# Editing a nanobody against an oxygen-regulated invasion protein

The target is an oxygen-regulated invasion protein from Gammaproteobacteria.

Target sequence: MRAHDQHMMSILYAPAGYAHMSHLPQALASGEIDCPKLRNLWFLRQGKLSHLPPAWQSDNETLLQMLSCWHLIPETAHLIGGYLMRSHLLKRAALLMSDPRLLAFISLPMPHRIALDPGDQNSMATTSCGLAFILSQFPGLPQALRQRLLLSFPAGMSIEPLPAGKTLNHINLLRMALTYAKHYY

Starting nanobody, numbered sequentially rather than by an antibody scheme: QVQLVESGGRLVQTGGSLRLSCAASGDVPRIVRSGWFRQAPGKEREFVAAIWVSDGSTYYADSVAGRFTISRDNAKNTVALQMNSLKPEDTAIYYCAAIVRITMRRMERYWGQGTQVTVSS

In silico complex, binder last:
């Protein structure tokens, strides 16, 4: 996928299509002014969003899958975070009764079980945990894409780095969650 | 396709007790989780209690813990909510909920139509 791809141009220059409304000032977020172009300009200017170099391209299959499913990233993060925190979530029946897709995903058999230790999480939200995981899988992610990824989540969301040293198949969890979000919506 | 029908909601006095029942029909063997939610006027629907079908584990919201007991009768495919020491704050429409396994990878939540519980002072 290349920087000038039409889908990439939408991610880079039309953030109003996926950005969380909490990043907007009240006048733009309230719906009084329903203008996507004005919202795009606000994000690009006030967010000081970087540009992706014109020569940038990638053949990383998982990154390409994530880029093709950009609108599913918040749900993907939720599934990943739920999986990583699953030992604690089993006691949070309200969440599991409210979200059958999450319950189904964390119940899937997986070849390698990755999980946060009980002491590594406290009041972390599933989406925060999942986003931290996603970022950890792409240490060389261009700032232009990193900034836009963060726009998909609530403003001011706390993102703590995950503990290092998890085993094989880290990227496989991201692939599985993306696939699940796409097909079992 | 699971249908859930609640019964037992009525007017009771503060400090009283009430037992709600939820009868399930349809693909009942595919139910993996059952529970109760409630919705007070002007508020969002909130979790009350749940029971895991596989091992019988029970879970309660903090606001009802120690006062409410959820149970399941496997032979009759019913789920009950015993509500003791009722308070005016417990006034709400109570909804039965079930999580049903559709496939290995897909679960869905089903709701009943609700039963009104009113606790008078």
């Amino acid at each position: 996928m290349r920087a000038h791809d039409q889908h990439m141009m939408s991610i880079l220059y039309a953030p109003a299509g996926y950005a969380h409304m909490s990043h907007l000032p009240q006048a733009l977020a309230s719906g009084e002014i329903d203008c996507p172009k004005l919202r795009n300009l606000w994000f690009l200017r006030q967010g000081k969003l970087s540009h992706l170099p014109p020569a940038w391209q990638s053949d990383n299959e998982t990154l390409l899958q994530m880029l093709s499913c950009w609108h599913l990233i918040p749900e993907t993060a939720h599934l990943i975070g739920g999986y990583l925190m699953r030992s604690h979530l089993l006691k949070r029946a309200a969440l599991l009764m409210s979200d059958p897709r999450l319950l189904a995903f964390i119940s899937l058999p997986m070849p390698h079980r990755i999980a946060l230790d009980p002491g590594d999480q406290n009041s972390m939200a599933t989406t925060s945990c999942g986003l931290a995981f996603i970022l950890s899988q792409f240490p060389g992610l261009p700032q232009a894409l990193r900034q836009r990824l963060l726009l998909s989540f609530p403003a001011g969301m706390s993102i703590e780095p995950l503990p290092a040293g998890k085993t094989l198949n880290h990227i496989n969890l991201l692939r599985m969650a993306l696939t699940y979000a796409k097909h079992y919506y | 396709q699971v249908q859930l029908v609640e019964s037992g909601g009525r007017l009771v006095q503060t400090g009283g007790s009430l037992r709600l029942s939820c009868a399930a029909s349809g693909d009942v063997p595919r139910i993996v989780r059952s529970g109760w939610f409630r919705q007070a006027p002007g508020k969002e629907r909130e979790f009350v209690a749940a029971i895991w079908v596989s091992d019988g584990s029970t879970y309660y919201a903090d606001s009802v813990a120690g006062r409410f007991t959820i149970s399941r009768d496997n032979a009759k495919n019913t789920v009950a909510l015993q509500m003791n020491s009722l308070k005016p704050e417990d006034t709400a429409i109570y909804y039965c909920a079930a999580i049903v396994r559709i496939t290995m990878r897909r679960m869905e939540r089903y709701w009943g139509q609700g039963t009104q519980v009113t606790v008078s002072s």

Every structure and binding outcome here was predicted by computation, and none was measured in an assay.

## 1. Candidate D55T

The model said that D55T strengthened the interface with the target. Neither aspartate nor threonine made a steady target contact at this CDR2 position. The edit removed a negative charge, but the contacts did not explain the gain. This candidate became the template, the best design so far and the basis for the next edits.

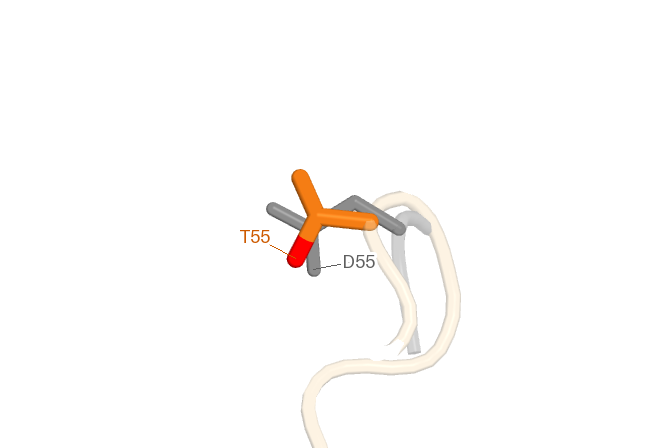
Binder edit D55T, with the old side chain gray and the new one orange; target residues, blue in these close-ups, are too distant to appear. Throughout, dashed lines are the polar contacts of just the one model drawn; the discussion ignores those that don't recur across predictions.

## 2. Candidate Y59K, A97M

Y59K and A97M in the binder were expected to lower affinity sharply. In the template, Y59 of CDR2 rested against target A93, while A97 of CDR3 only grazed target M97. The candidate had no reliable pose. Lysine may have been repelled by nearby target K91 and R92, or methionine may have crowded the interface. Both edits were dropped.

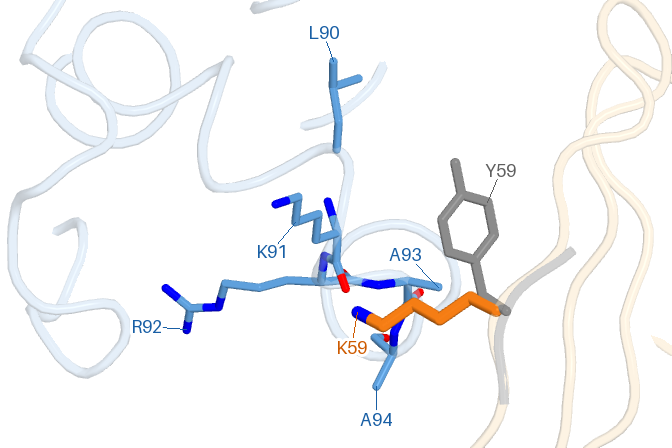
Y59K overlaid on the template's pose, beside target L90 through A94.

## 3. Candidate R105N

Next came R105N, which greatly diminished predicted binding. R105 in CDR3 had lain against target L108 and Y180 and made a backbone hydrogen bond to Y180. With asparagine, the model could not place the binder confidently. This template may have depended on the long arginine side chain for packing, and it was kept.

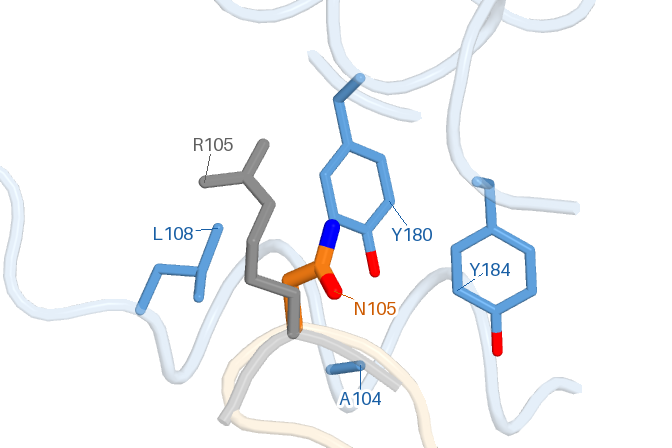
R105N overlaid on the template's pose, near target L108, Y180 and Y184.

## 4. Candidate M104Y

The M104Y variant was predicted to bind far less tightly than the template. The flexible M104 of CDR3 had fitted against target P109, whereas tyrosine gave no trustworthy pose. A broad, rigid ring may have been hard to accommodate there, and methionine stayed.

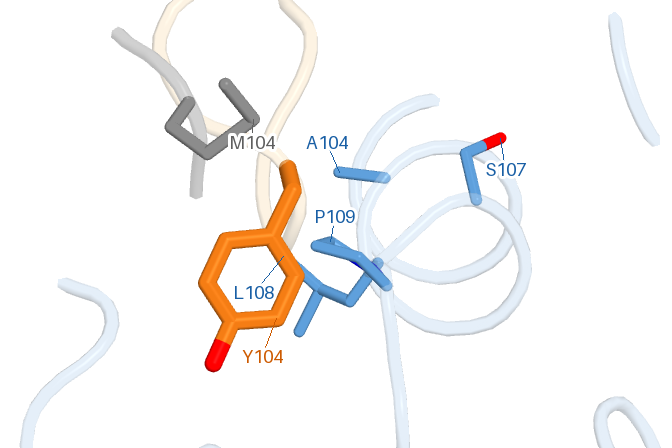
M104Y overlaid on the template's pose, near target S107, L108 and P109.

## 5. Candidate R33Q, R101S

With R33Q and R101S, the modelled interface was much weaker. R33 in CDR1 had reached target M97 and L103, but glutamine kept only M97. Serine lost the faint contact between R101 of CDR3 and target S107. Elsewhere, binder W52 picked up target L103, and binder R105 replaced R106 against target Y184. These modest changes did not clearly explain so large a loss, and neither edit was kept.

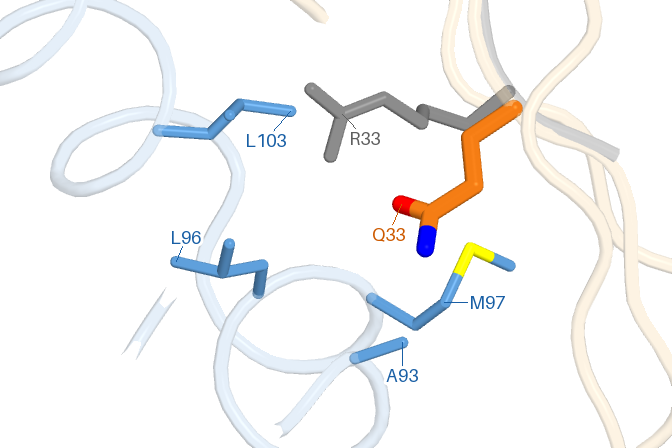
R33Q beside target A93, L96, M97 and L103.

## 6. Candidate R33D, W52Y

R33D and W52Y were expected to reduce affinity substantially. Aspartate scarcely reached target M97 and L103. In CDR2, W52 had covered target A93, L96 and M97, while the smaller tyrosine only brushed L90, A93 and L96. Looser packing and a carboxylate beside a nonpolar helical surface were both plausible causes. The template was unchanged.

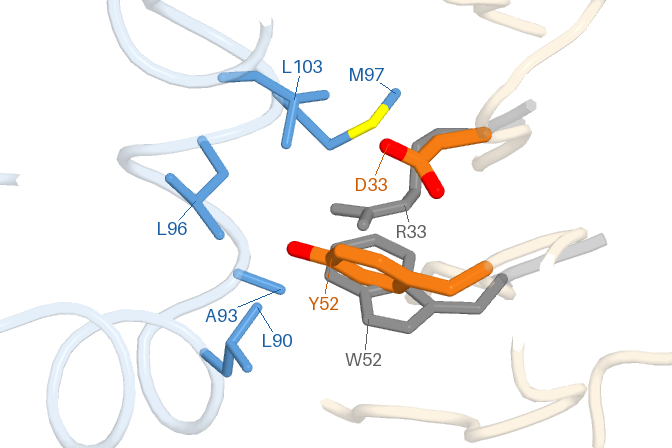
W52Y and R33D beside target L90, A93, L96, M97 and L103.

## 7. Candidate M104F, R105E

This candidate combined M104F and R105E, and computed binding fell steeply. No dependable pose remained to show what became of the contacts from binder M104 to target P109, or from binder R105 to target L108 and Y180. A ring at 104 and a replacement at 105 had each been costly alone, so either edit could have been responsible. Both were discarded.

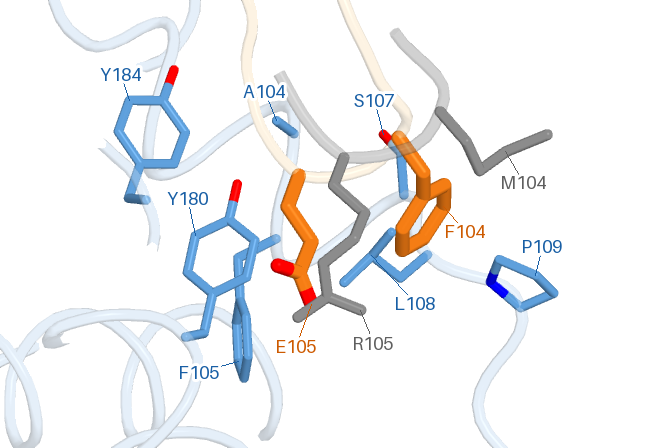
M104F and R105E overlaid on the template's pose, near target L108, P109, Y180 and Y184.

## 8. Candidate R109F

The R109F variant was predicted to hold the target much less tightly than the template. R109 in CDR3 had hydrogen-bonded to the backbone of target M97 and S98 and leaned on S98. Phenylalanine has no side-chain hydrogen-bond donor, which may explain why the model found no convincing pose. Arginine was retained.

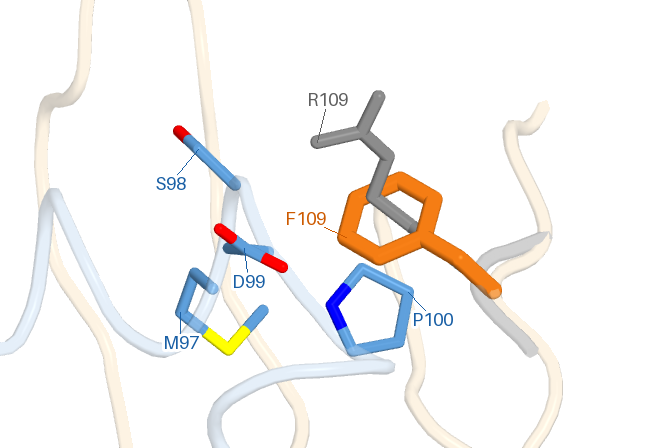
R109F overlaid on the template's pose, near target M97, S98, D99 and P100.

## 9. Candidate W52Y, R105Y

According to the model, W52Y and R105Y weakened the interface severely. Binder Y52 only skimmed target L90 and A93, giving up tryptophan's packing against A93, L96 and M97. Binder Y105 kept the contact with target L108 and the backbone hydrogen bond to Y180, but no longer packed against Y180. The pose also shifted. Tyrosine at 52 again fitted loosely, although its effect was not isolated, and the pair was dropped.

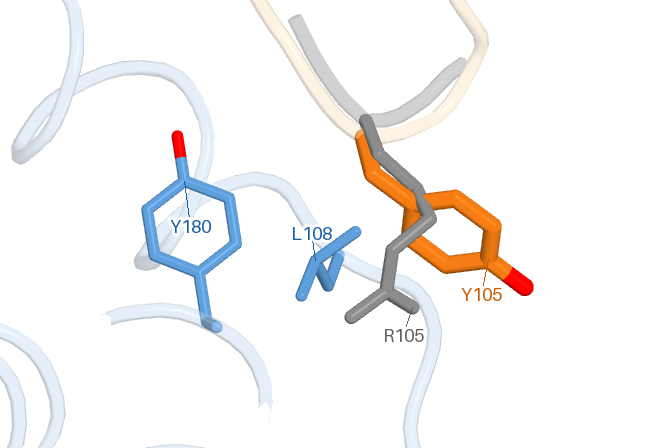
R105Y beside target L108 and Y180.

## 10. Candidate R33L, Y59D

R33L and Y59D in the binder were expected to raise affinity. Leucine traded arginine's contacts with target M97 and L103 for a nonpolar fit against A93, L96 and M97. Y59 had rested on target A93 alone, whereas aspartate also met R92 and hydrogen-bonded to the A93 backbone. Its negative charge plausibly suited this basic stretch.

Binder W52 gained a hydrogen bond to the target L90 backbone and a contact with L103. Binder R106 left target Y184, and binder R109 lost its hydrogen bond to target S98. The gain could not be divided between the edits, and both entered the template.

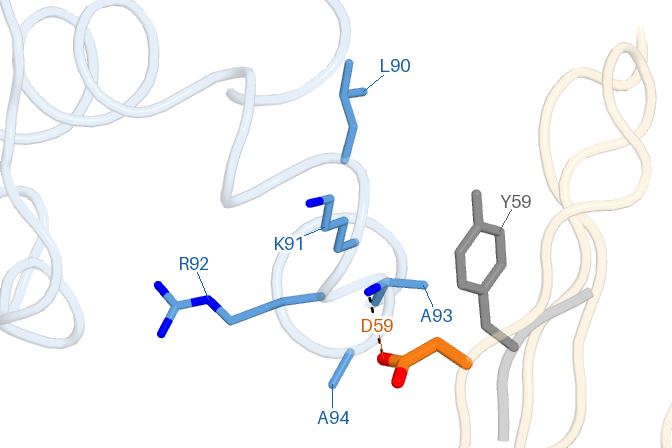
Y59D beside target L90, K91, R92, A93 and A94.

## 11. Candidate R105N

R105N was examined on the new template, and predicted binding was essentially unaffected. Asparagine kept the backbone hydrogen bond to target Y180 and lay against Y184 instead of Y185. Binder W52 lost its hydrogen bond to target L90, and binder R106 left target Y185.

The same edit had been very costly in candidate 3. Perhaps the improved fit around binder positions 33 and 59 had made the arginine dispensable, a reminder that an edit's effect depends on its background. With no gain, the template stayed.

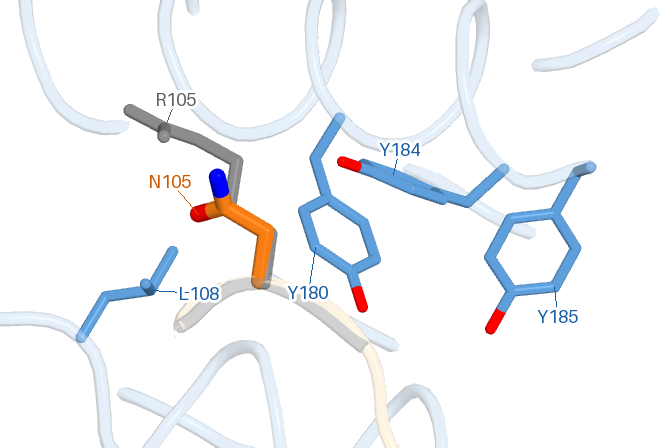
R105N beside target L108, Y180, Y184 and Y185.

## 12. Candidate M104L

The M104L variant was predicted to bind about as well as the template. Methionine now only grazed target A104, L108 and P109, and leucine grazed the last two. Binder R105 gained target Y184 while binder R106 lost target Y185. One aliphatic side chain apparently served as well as another in this light contact, and the edit was not adopted.

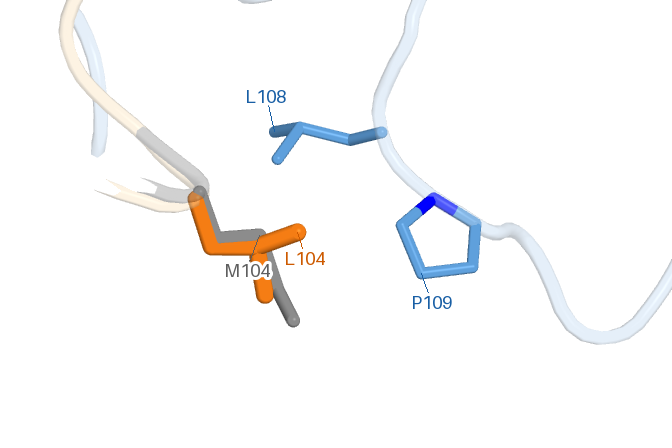
M104L beside target L108 and P109.

## 13. Candidate R105Y

The model said that R105Y left the interface about as strong as before. Tyrosine lay against target L108 and Y184 in place of Y185, and binder R106 also lost Y185. The hydrogen bond to target Y180 persisted, as a backbone interaction can when a side chain changes. The template kept arginine.

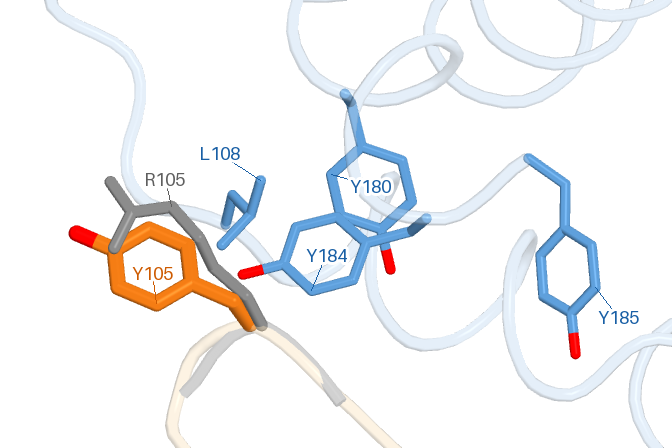
R105Y beside target L108, Y180, Y184 and Y185.

## 14. Candidate P29D, R105P

P29D and R105P were expected to leave affinity roughly intact. Position 29 in CDR1 had no steady target contact before or after. Even proline at 105 preserved the backbone hydrogen bond to target Y180, which suggested that the bond used the residue's carbonyl, since proline lacks an amide hydrogen. Its packing moved from target Y185 to Y184, and binder R106 lost Y185. Neither edit was carried forward.

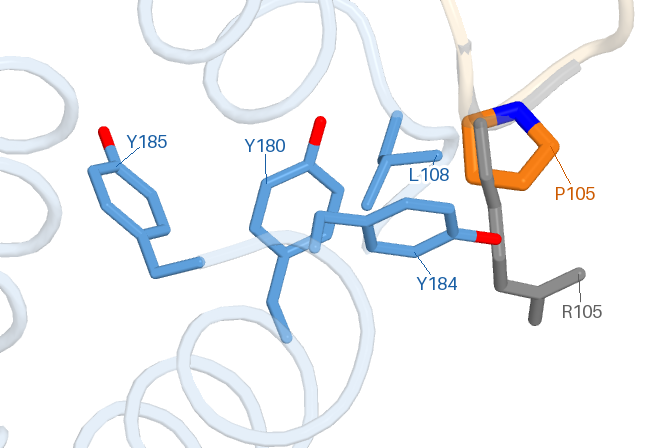
R105P beside target L108, Y180, Y184 and Y185.

## 15. Candidate L33S

The next edit, L33S, enhanced predicted binding. Serine gave up leucine's packing against target A93, L96 and M97, keeping only a faint touch on M97. However, binder W52 gained target A93, binder D59 gained target K91, and framework Y60 formed a backbone hydrogen bond to target R92. A small, neutral residue may have let CDR2 and the adjoining framework settle closer to the target. This candidate became the template.

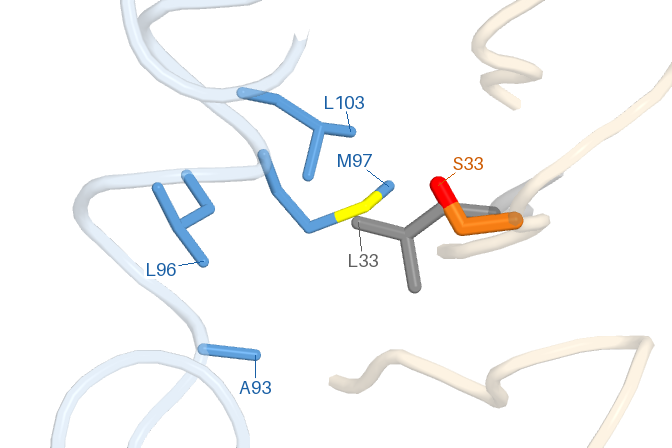
L33S beside target A93, L96, M97 and L103.

## 16. Candidate W52L, R105V

The variant with W52L and R105V was predicted to bind far less tightly than the template. Leucine still met target L90, A93 and L96, but lost tryptophan's contact with L103 and its hydrogen bond to the L90 backbone. Valine kept the backbone hydrogen bond to target Y180 and swapped Y185 for L108 and Y184.

Binder A50 replaced F47 against target A93, and binder S57 and D59 gained hydrogen bonds to the backbone of target K91 and A94, respectively. However, D59 no longer packed against K91 or R92. Because position 105 had recently tolerated varied residues, W52L was the likelier cause, though this was an inference. Both edits were dropped.

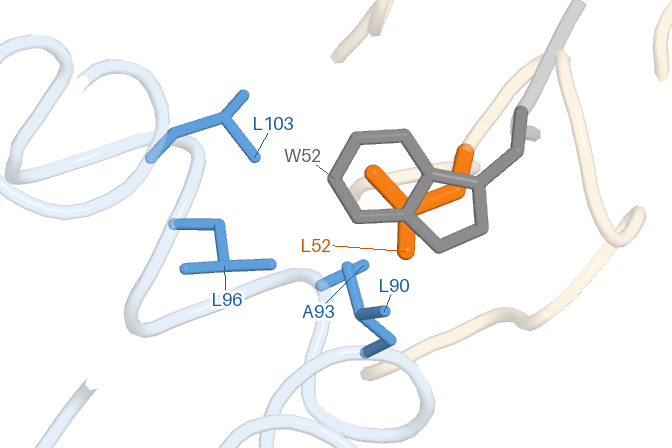
W52L beside target L90, A93, L96 and L103.

## 17. Candidate D59Y

In the model, D59Y greatly weakened the interface. Aspartate had contacted target K91, R92 and A93, with a salt bridge to R92 and a hydrogen bond to the A93 backbone. The restored tyrosine lay against L90, K91 and A93 but made neither polar interaction.

Binder W52 lost its hydrogen bond to target L90, while framework Y60 and D62 lost their hydrogen bond and salt bridge to target R92. Binder R109 regained its bond to target S98. This single edit suggested that D59 held a wider polar network together, and aspartate was retained.

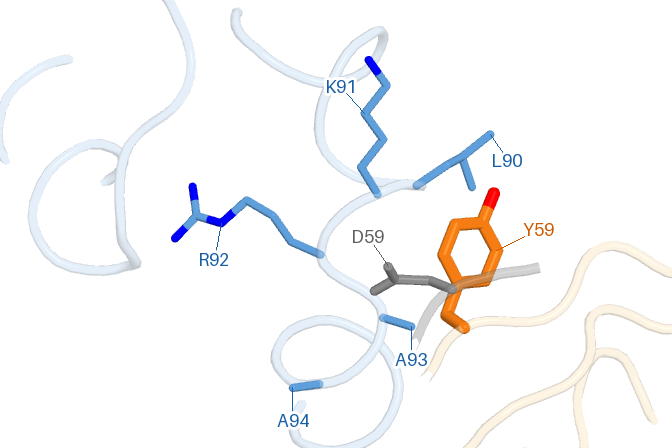
D59Y beside target L90, K91, R92, A93 and A94.

## The final design

Candidate 15 was the best overall, carrying R33S, D55T and Y59D relative to the start. It had a confidently modelled interface and was predicted to bind far better than the starting nanobody.

Final sequence: QVQLVESGGRLVQTGGSLRLSCAASGDVPRIVSSGWFRQAPGKEREFVAAIWVSTGSTDYADSVAGRFTISRDNAKNTVALQMNSLKPEDTAIYYCAAIVRITMRRMERYWGQGTQVTVSS

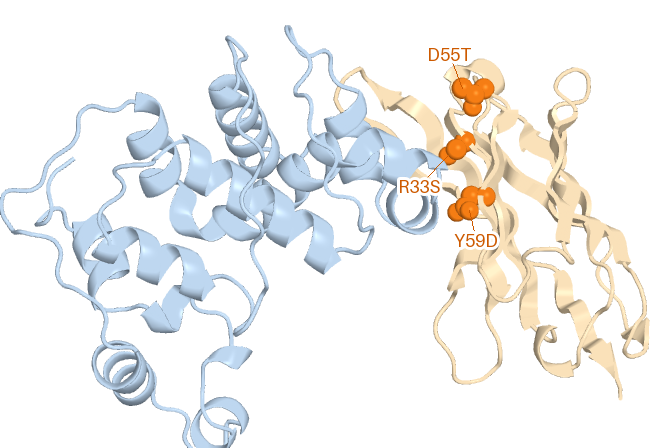
The final complex, with the target pale blue, the binder pale orange and the side chains that differ from the start shown as orange spheres.

## What this target wants from a binder

The predictions favored nonpolar cover for the target's helical surface. Binder F37, F47, A50 and I99 surrounded target M97, while I99 and M107 covered target P100 and L103. These residues were not varied, so their importance was inferred from contacts. At binder position 52, tryptophan supplied both broad packing and a hydrogen bond to target L90. Every candidate replacing it fared much worse, though always with a second edit.

The clearest polar preference was for aspartate at binder position 59, facing target R92 and supported by Y60 and D62. Binder position 109 favored arginine, a donor to the target M97 backbone. At position 33, small, neutral serine did better than leucine despite touching less. Threonine was favored at 55 for reasons the contacts did not reveal.

Binder position 104 accepted methionine or leucine. Position 105 kept its backbone hydrogen bond to target Y180 with varied side chains, but replacements were tolerated only after positions 33 and 59 had changed.

The predictions argued against tyrosine at binder position 59, phenylalanine at 109 and, on the early template, tyrosine at 104. More tentatively, because the edits came in pairs, they disfavored a smaller residue at 52, lysine at 59, and glutamine or aspartate at 33.